# Substitutions in a nanobody against ClpS

The starting design is a 116-residue nanobody modelled against bacterial ClpS, an adapter protein of the ATP-dependent Clp protease. It lies across a mostly helical face of the target, using its framework as well as its CDR loops. All structures and binding outcomes here are predictions, with no affinity measurements behind them.

Target sequence: MSQNDQQGDVATQKKSKTKAQKPRLFKVIFHNDDYTTMEFVVRALEVIFNKSPAEATQIMLRIHKRGQGVAGVYSREVAETKVHQTKEWARQEGHPLMVTMEPE

Starting nanobody: QVQLQESGGGLVQAGGSLRLSCVASGRSYRLIDVVWFRQAPGKERKFVAAINRRGSGYAESVKGRFTISRDNAKNTVHLQMNSLKPEDTAVYYCHSDDEEVQKTYWGKGTQVTVSS

Predicted structure:
């Protein structure tokens, strides 16, 4: 039972203790284009990004007026998934919507 | 650890119906946000339908034929597929993003085959 503390002993905290820091967060960003409909952008923001109708409309207007808008902030894993979901849905519907992610 | 499992696939004649289910096992993960994808042989995964706290959305190719719903008492999400067509033939996957712990979960898929 005798283990010195320098070995990174199994703490009472469930043993999987590593030197993890909080996950780095990423912004998911929609970019404006002349072909993707405003209706599709609002629907994607509501369904994929959990935005209320009011929030989705605000973000859509920001994308249209400012060239881009942040759809949400997530860990790399979740952000990548949401980017993929949105891009695949947009492509299926004939929209060239560009969706990217970058560190916050 | 959370595992998702799809069920309800099978072989059905065109015009028929199937009801897919997605369940979560493991620790107390509530299936709130679920997206269904499908993948035909040799093709990329395609979006089918999504449900979250605020509502649901559908790919245009399935709108009016498919309905996504959530049974909170059974912690299950269903995809009711009506008026099935041969082009609906695919492996169907459920997927859920756990935004609280920032992890994603995928099921192993269930085969749907629609014969003409």
């Amino acid at each position: 039972m005798s283990q010195n503390d320098q070995q990174g002993d199994v703490a009472t905290q469930k043993k999987s203790k590593t030197k993890a820091q909080k996950p780095r967060l990423f912004k998911v960003i929609f970019h404006n284009d002349d072909y993707t409909t405003m209706e599709f952008v609002v629907r994607a923001l509501e369904v994929i990004f959990n935005k209320s109708p009011a929030e989705a409309t605000q973000i859509m207007l920001r994308i249209h007026k400012r060239g881009q808008g942040v759809a949400g902030v997530y860990s790399r894993e979740v952000a990548e998934t949401k980017v993929h979901q949105t891009k695949e849905w947009a492509r299926q519907e004939g929209h060239p919507l560009m969706v990217t992610m970058e560190p916050e | 650890q959370v595992q998702l499992q799809e069920s309800g696939g099978g072989l059905v004649q065109a015009g028929g119906s199937l009801r897919l289910s997605c369940v979560a096992s493991g620790r107390s993960y509530r299936l709130i946000d679920v997206v269904w994808f499908r993948q035909a042989p040799g093709k990329e995964r395609k979006f089918v339908a999504a449900i979250n706290r605020r509502g649901s959305g559908y790919a245009e190719s399935v709108k009016g034929r498919f309905t996504i719903s959530r049974d909170n008492a059974k912690n299950t999400v269903h995809l009711q597929m009506n008026s099935l067509k041969p082009e609906d033939t695919a492996v169907y996957y459920c997927h859920s993003d756990d935004e609280e712990v920032q992890k994603t979960y995928w099921g192993k898929g269930t085969q749907v085959t629609v014969s003409s």

Numbering runs sequentially along each chain, rather than following an antibody scheme. In CDR3, Asp97 and Glu99 form salt bridges with target Lys82, while His95, Gln102 and Thr104 hydrogen-bond to target Gln85, Ser75 and Glu77, respectively. Asp33 in CDR1 and Asn52 and Arg54 in CDR2 gather around target Asn50. Framework residues Phe37 and Phe47 rest against target Gln85 and Trp89.

Each round modifies the running best, initially this design, and is compared with it.

## Round 1: Thr104Arg

Thr104Arg is predicted to weaken binding greatly. The CDR3 threonine hydrogen-bonds to target Glu77 and fits against Val78 and Thr81 on the same helix. With arginine, there is no reliable pose to inspect. A positive charge near a glutamate looks attractive, but this spot may be too confined for such a long side chain.

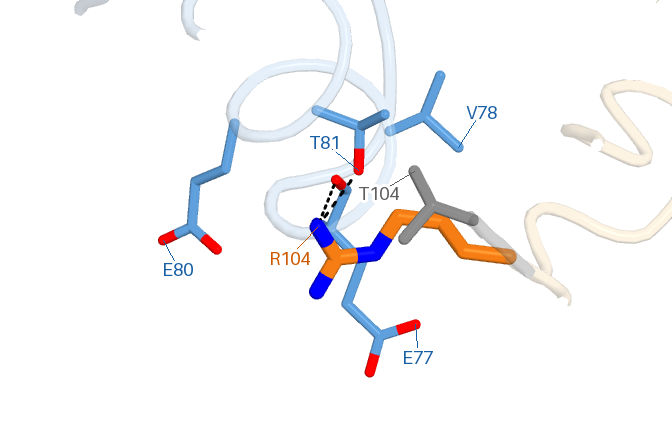
Thr104Arg beside target Glu77, Val78 and Thr81, with the old side chain in gray, the new one in orange and target residues in blue. The close-ups each come from a single predicted structure, whose polar contacts are dashed; the text follows the consensus of the predictions, so the two can differ.

## Round 2: Tyr58Arg

Tyr58Arg comes out behind in the prediction. Either side chain at this CDR2 position only grazes target Trp89, so the contacts do not explain the loss. Tyrosine stays.

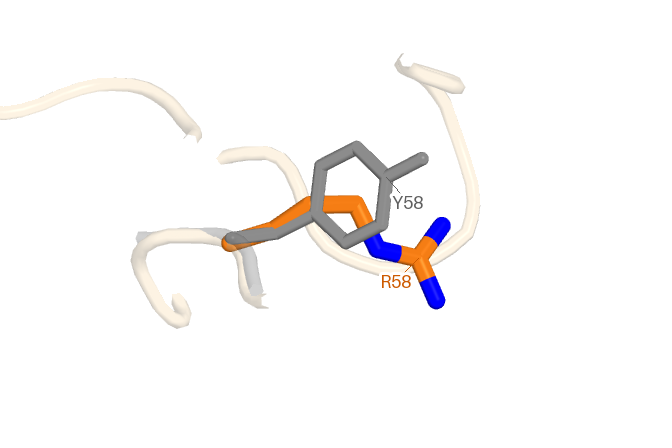
Tyr58Arg, with no target residue near enough to be drawn.

## Round 3: Val35Ile

With Val35Ile, the modelled interaction gets much weaker. The CDR1 valine only brushes target Gln85, and the isoleucine variant cannot be placed with confidence. That is a large effect for one added methylene group; a bulkier β-branched side chain may fit poorly here.

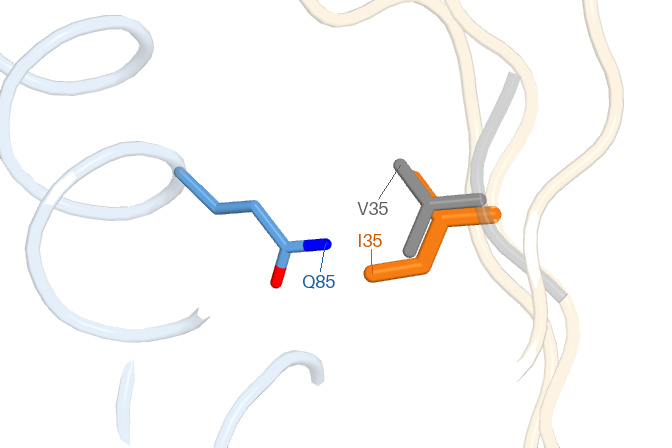
Val35Ile next to target Gln85.

## Round 4: Asn52Asp + Gly57Arg + Tyr58Phe + Thr104Ile

This combination underperforms badly in silico and yields no dependable pose. In the running best, Asn52 hydrogen-bonds to target Asn50 and the backbone of Glu46 and Val47, while Gly57 and Tyr58 are marginal CDR2 contacts. Aspartate lacks asparagine's donor group, and isoleucine lacks the hydroxyl that Thr104 offers target Glu77. Either could matter, but their effects cannot be separated here.

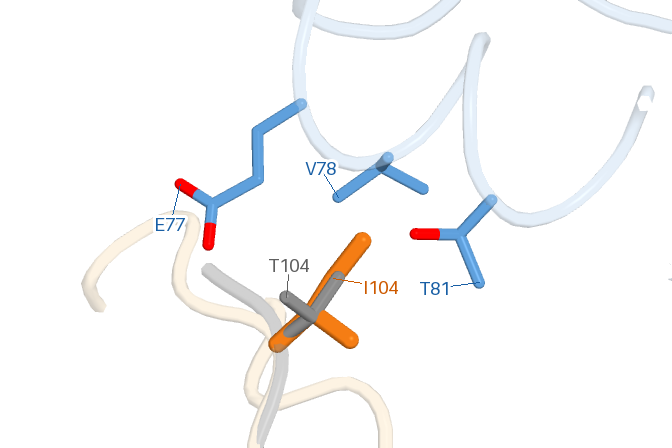
Thr104Ile laid onto the earlier design's pose, with target Glu77, Val78 and Thr81.

## Round 5: Asp33Ser + Val35Ala + Glu99Tyr + Thr104Ser

These substitutions are predicted to weaken binding sharply. Asp33 and Glu99 normally hydrogen-bond to target Asn50, and Glu99 also pairs with target Lys82, a salt bridge tyrosine cannot make. Positions 35 and 104 both get smaller side chains. The variant's placement is uncertain, and no single substitution can be blamed.

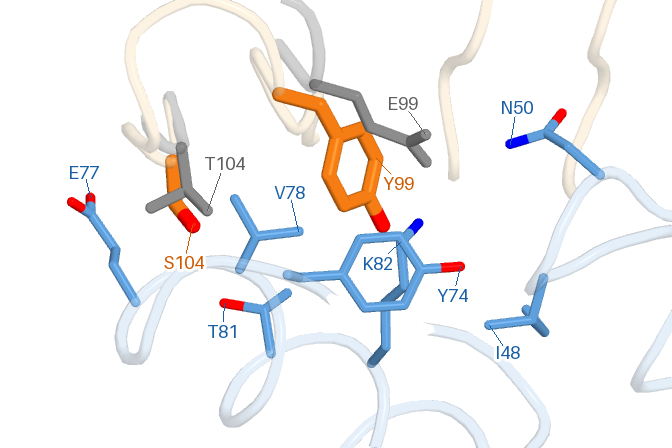
Glu99Tyr and Thr104Ser laid onto the earlier design's pose, near target Asn50, Tyr74, Glu77 and Lys82.

## Round 6: Asp33Asn

Asp33Asn comes out ahead in the prediction and becomes the running best. Oddly, the hydrogen bond to target Asn50 fades to a light touch, and Asp97 and Thr104 lose packing against target Val78 and Thr81, respectively. The contacts do not account for the gain. One possibility is that a neutral amide costs less to shield from water than a carboxylate.

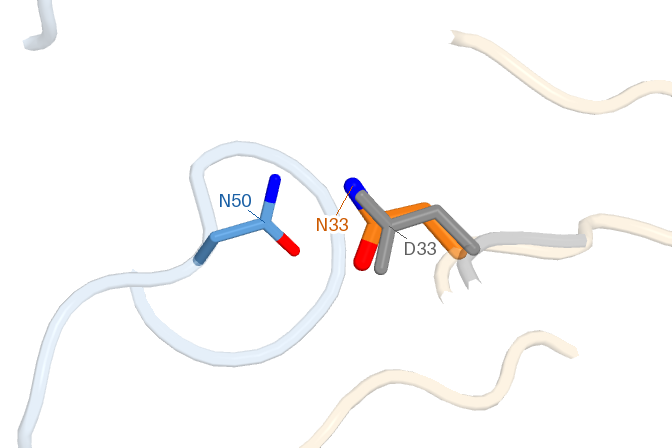
Asp33Asn beside target Asn50.

## Round 7: Asn33Leu + Ala50Gly + Ser56Glu + Asp97Tyr

This variant is predicted to bind far more weakly, and no trustworthy pose emerges. It removes the carboxylate that pairs Asp97 with target Lys82 and puts a hydrophobic residue near target Asn50. In CDR2, it also changes Ala50, which skims target Val47, and Ser56, whose backbone hydrogen-bonds to target Arg43. The salt bridge is a plausible suspect, though it is not tested alone.

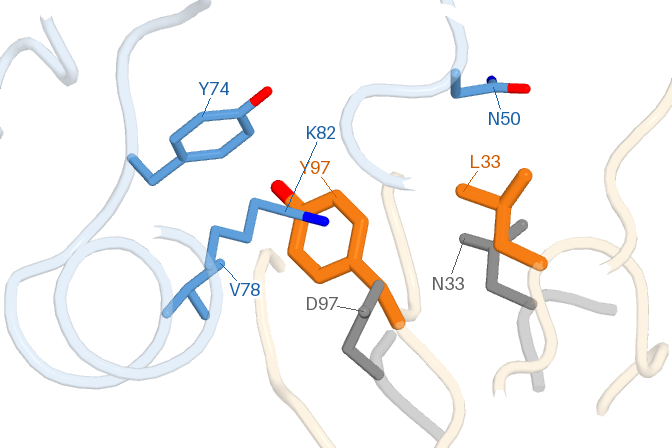
Asp97Tyr and Asn33Leu among target Asn50, Tyr74, Val78 and Lys82.

## Round 8: Asn52Tyr + Arg54His

The pair underperforms in silico. Tyr52 lies against target Glu46, Val47 and Asn50 but makes none of the asparagine's hydrogen bonds. Arg54 hydrogen-bonds to the backbone of target Asn50 and leans on Lys51 and Ser52, whereas histidine hardly reaches that stretch. The ring's packing apparently does not cover the combined losses.

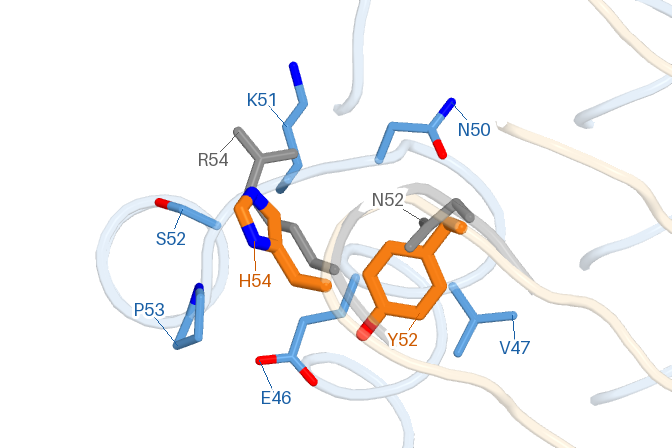
Asn52Tyr and Arg54His near target Glu46, Val47, Asn50, Lys51 and Ser52.

## Round 9: Lys103Glu

Lys103Glu is predicted to weaken binding. The CDR3 lysine only skirts target Glu77 and Val78, but after the charge reversal, neighbouring Thr104 loses its backbone hydrogen bond to the former and its packing on the latter. Asn52 also lets go of the target Val47 backbone, although Asp97 regains contact with target Val78. Repulsion from Glu77 may be unsettling the loop.

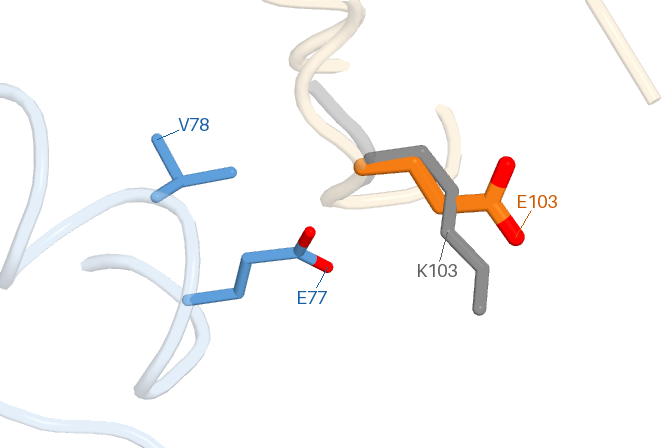
Lys103Glu near target Glu77 and Val78.

## Round 10: Val35Gln

With Val35Gln, the modelled interaction gets stronger, and the substitution joins Asp33Asn in the running best. Glutamine turns a faint contact with target Gln85 into a hydrogen bond. Thr104 shifts its packing from target Glu77 to Thr81, and framework Glu44 no longer sits near the like-charged target Glu88. Set beside the isoleucine result, this suggests that position 35 benefits from a flexible side chain with a polar tip.

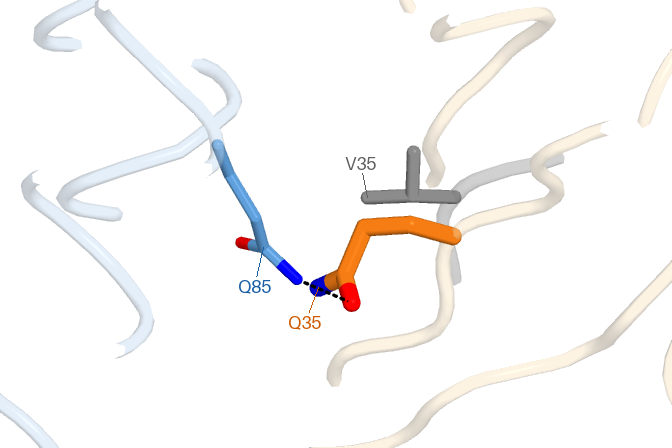
Val35Gln next to target Gln85.

## Round 11: Asn33His + Gln35Leu + Ala50Met + Gln102Tyr

This set comes out far behind in the prediction, and the pose shifts. His33 hydrogen-bonds to the backbone of target Val47, Met50 nestles against that valine, and Tyr102 reaches target Lys22, Pro23 and Leu25. However, Leu35 cannot hydrogen-bond to target Gln85, and position 102 keeps only its backbone bond to target Ser75. Asn52, Glu60 and Glu99 lose hydrogen bonds too. The new contacts seem to come at the expense of the existing polar network.

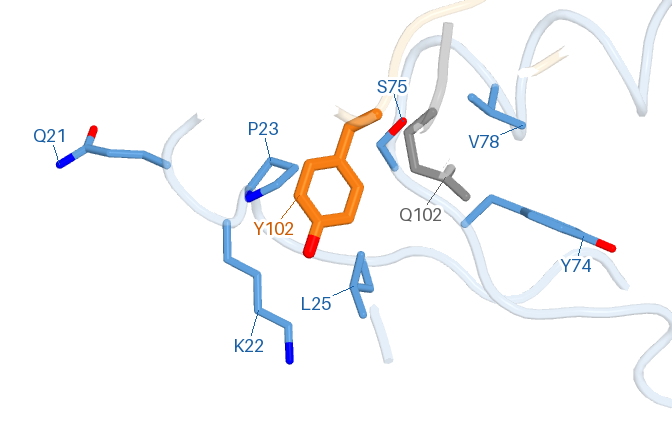
Gln102Tyr with target Lys22, Pro23, Leu25, Tyr74 and Ser75.

## Round 12: Arg53Gly

Arg53Gly is predicted to bind more weakly. Neither residue at this CDR2 position makes a lasting contact with ClpS, and the only contact change is that Glu44 again approaches target Glu88. The cause is unclear, though glycine might loosen the loop.

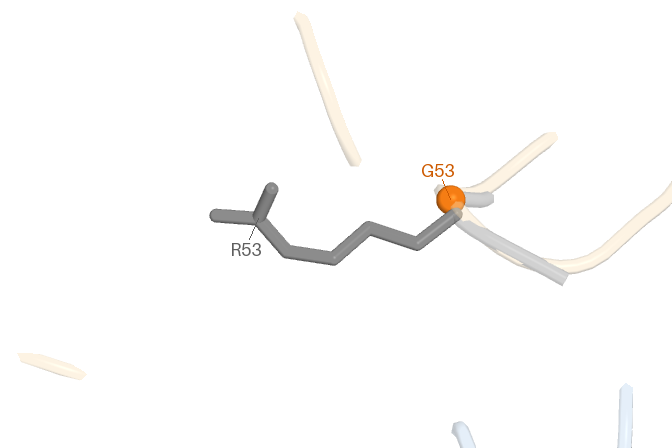
Arg53Gly, with no target residue within drawing range.

## Round 13: Gly55Ala + Tyr58Phe

These CDR2 substitutions together outperform the running best in silico and are carried forward. Position 55 has no stable target contact before or after. Phe58 still grazes target Trp89 and loses the tyrosine's slight contact with target Arg43. The contacts offer no clear explanation; alanine may steady the loop, but neither substitution is isolated.

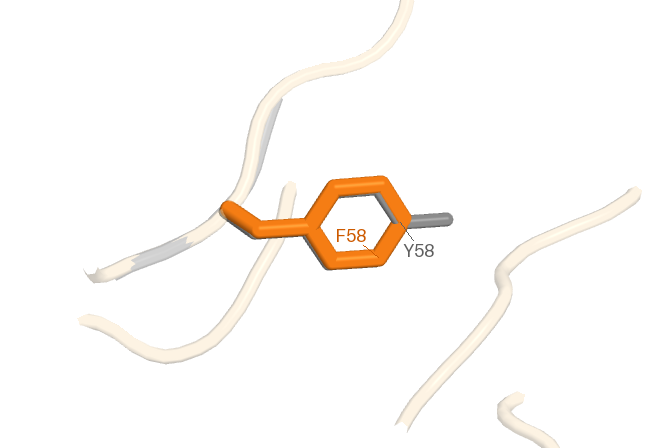
Tyr58Phe, with no target residue close enough to appear.

## Round 14: Ser56Thr

Ser56Thr leaves predicted binding about the same. The hydrogen bond to target Arg43 comes from the binder's backbone and survives the extra methyl group. The running best keeps serine.

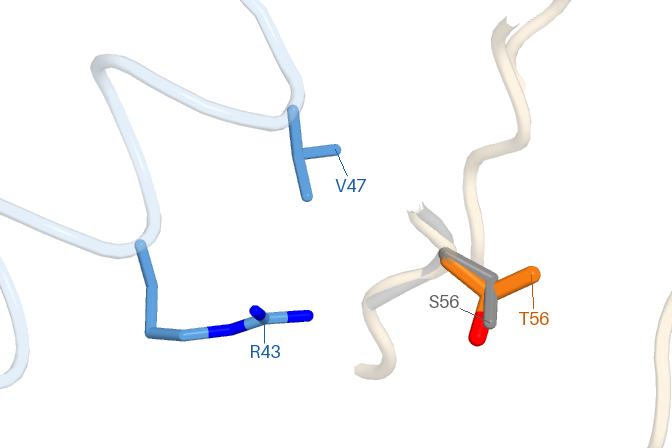
Ser56Thr beside target Arg43 and Val47.

## Round 15: Asn52Asp

On its own, Asn52Asp makes the modelled interaction much weaker, leaving no convincing pose. Asparagine hydrogen-bonds to target Asn50 and the backbone of Glu46 and Val47. Aspartate cannot donate to backbone carbonyls and would bring a negative charge to the end of that helix, close to Glu46. This substitution could have been enough to sink round 4.

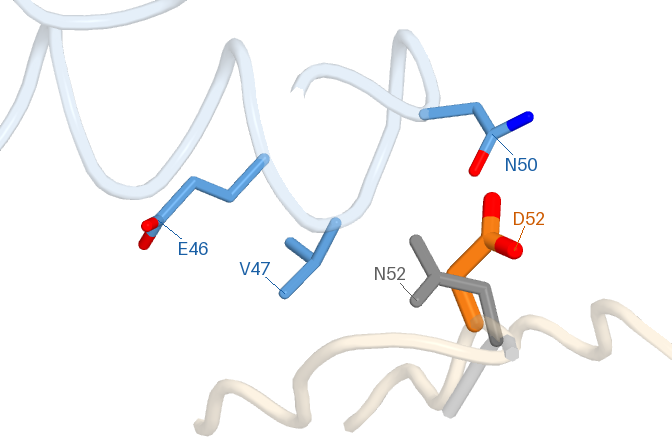
Asn52Asp near target Glu46, Val47 and Asn50.

## Round 16: Ser56Ile

Ser56Ile comes out roughly level in the prediction and is not kept. The backbone hydrogen bond to target Arg43 gives way to glancing contacts with Arg43 and Val47. Meanwhile, Asn33 settles against target Asn50 and Asp97 hydrogen-bonds to it, which may offset the loss. Position 56 appears fairly tolerant.

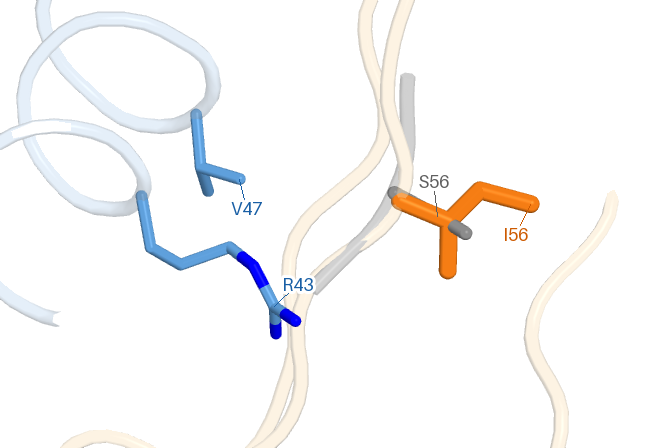
Ser56Ile beside target Arg43 and Val47.

## Round 17: Asn52Trp

With Asn52Trp, predicted binding hardly changes, so asparagine stays. Tryptophan gives up the bonds to the target backbone but covers target Val47, Ile48 and Asn50, still hydrogen-bonding to the last. Gln35 gains a bond to the target Val47 backbone and Ala55 meets target Glu46, while Arg54 and framework Lys46 lose contacts. Packing can apparently stand in for the asparagine's bonds, which points to charge as aspartate's main problem.

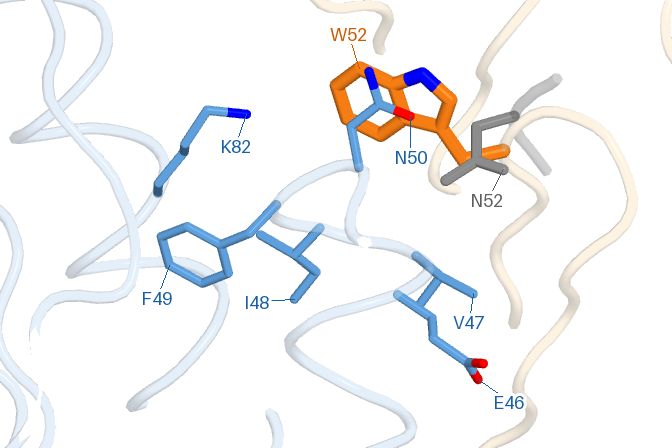
Asn52Trp among target Glu46, Val47, Ile48 and Asn50.

## Round 18: Asn33Asp + Gln35Val + Phe58Tyr + Thr104Gln

This combination is predicted to bind far more weakly. Restoring the starting residues at 33, 35 and 58 undoes much of the earlier progress, although all make only light contacts on either side of the change. Gln104 hydrogen-bonds to target Thr81 and the Glu77 backbone, but loses threonine's fit against Val78. Gln102 also loses packing on target Val78, and Glu99 on target Lys82. The reversions and the longer side chain may each contribute.

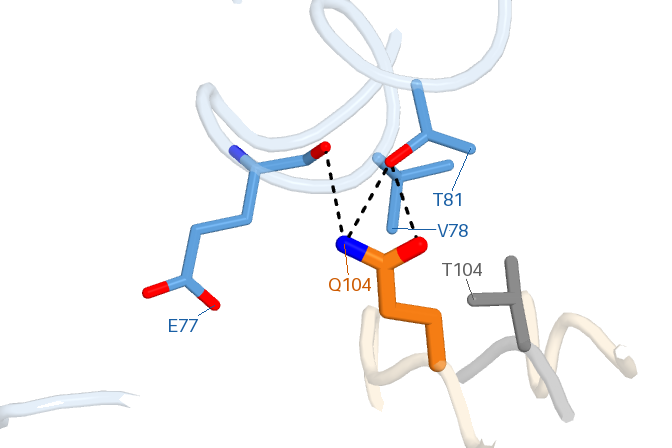
Thr104Gln against target Glu77, Val78 and Thr81.

## Round 19: Asn52Ala + Arg53Gly + Ser56Thr + Gly57Ala

This CDR2 set is predicted to strengthen binding and becomes the running best. Ala52 trades hydrogen bonds for packing on target Val47, and Ala57 tucks against target Arg43, Val47 and Trp89, where glycine made little contact. Thr56 lacks the serine's backbone bond to target Arg43, and Arg54 loses its hold on target Asn50 and Ser52. Elsewhere, Gln35 hydrogen-bonds to the target Val47 backbone, while Asn33 and Ala55 close in on target Asn50 and Glu46.

Small side chains seem to let the loop sit snugly on the helix. Individually, Arg53Gly was unfavorable and Ser56Thr neutral, so the new alanines are plausible contributors, but neither is tested alone.

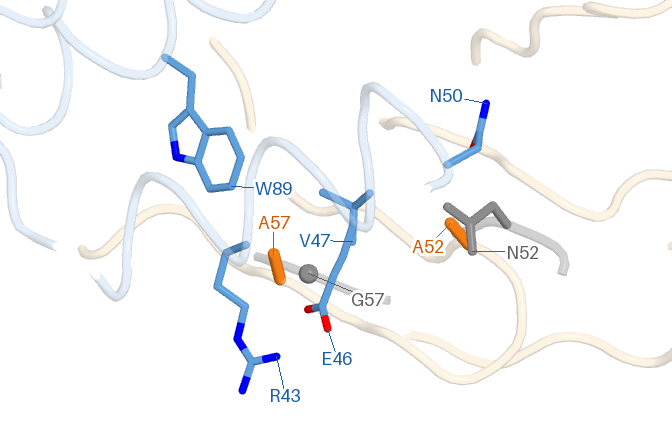
Asn52Ala and Gly57Ala with target Arg43, Glu46, Val47, Asn50 and Trp89.

## The resulting design

The overall best is the round 19 design, carrying Asp33Asn + Val35Gln + Asn52Ala + Arg53Gly + Gly55Ala + Ser56Thr + Gly57Ala + Tyr58Phe. It is predicted to bind far more tightly than the starting nanobody, and its interface is modelled with confidence.

Final sequence: QVQLQESGGGLVQAGGSLRLSCVASGRSYRLINVQWFRQAPGKERKFVAAIAGRATAFAESVKGRFTISRDNAKNTVHLQMNSLKPEDTAVYYCHSDDEEVQKTYWGKGTQVTVSS

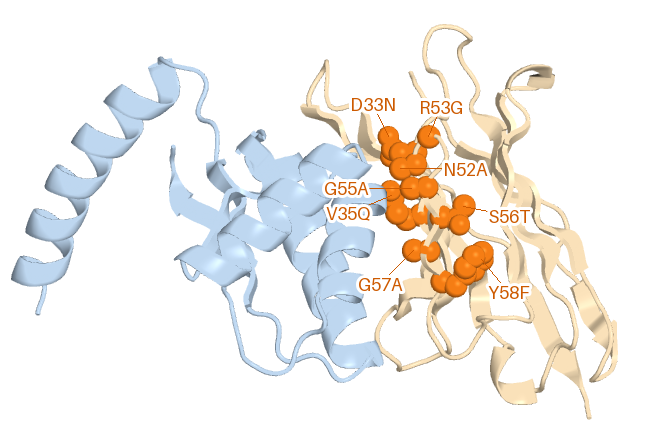
The whole final complex, with ClpS in pale blue, the nanobody in pale orange and side chains that differ from the start as orange spheres.

## What ClpS wants from a binder

The predictions favor keeping the polar CDR3 contacts: acidic residues at 97 and 99 for target Lys82 and Asn50, glutamine at 102 for target Ser75, and a compact threonine at 104 for target Glu77, Val78 and Thr81. Every variant that replaces one of these fares much worse, though only Thr104Arg does so in isolation. His95, Phe37 and Phe47 stay in contact with target Gln85 or Trp89, but are never varied.

In CDR1, the predictions favor neutral amides: asparagine at 33 beside target Asn50, and glutamine at 35, which can reach target Gln85 or the Val47 backbone. In CDR2, they favor close nonpolar packing around target Val47, supplied by alanines at 50, 52 and 57, with Ala55 against target Glu46 and phenylalanine at 58. Position 56 accepts serine, threonine or isoleucine.

They disfavor negative charge at 33, 103 and especially 52, arginine at 58 or 104, and isoleucine at 35.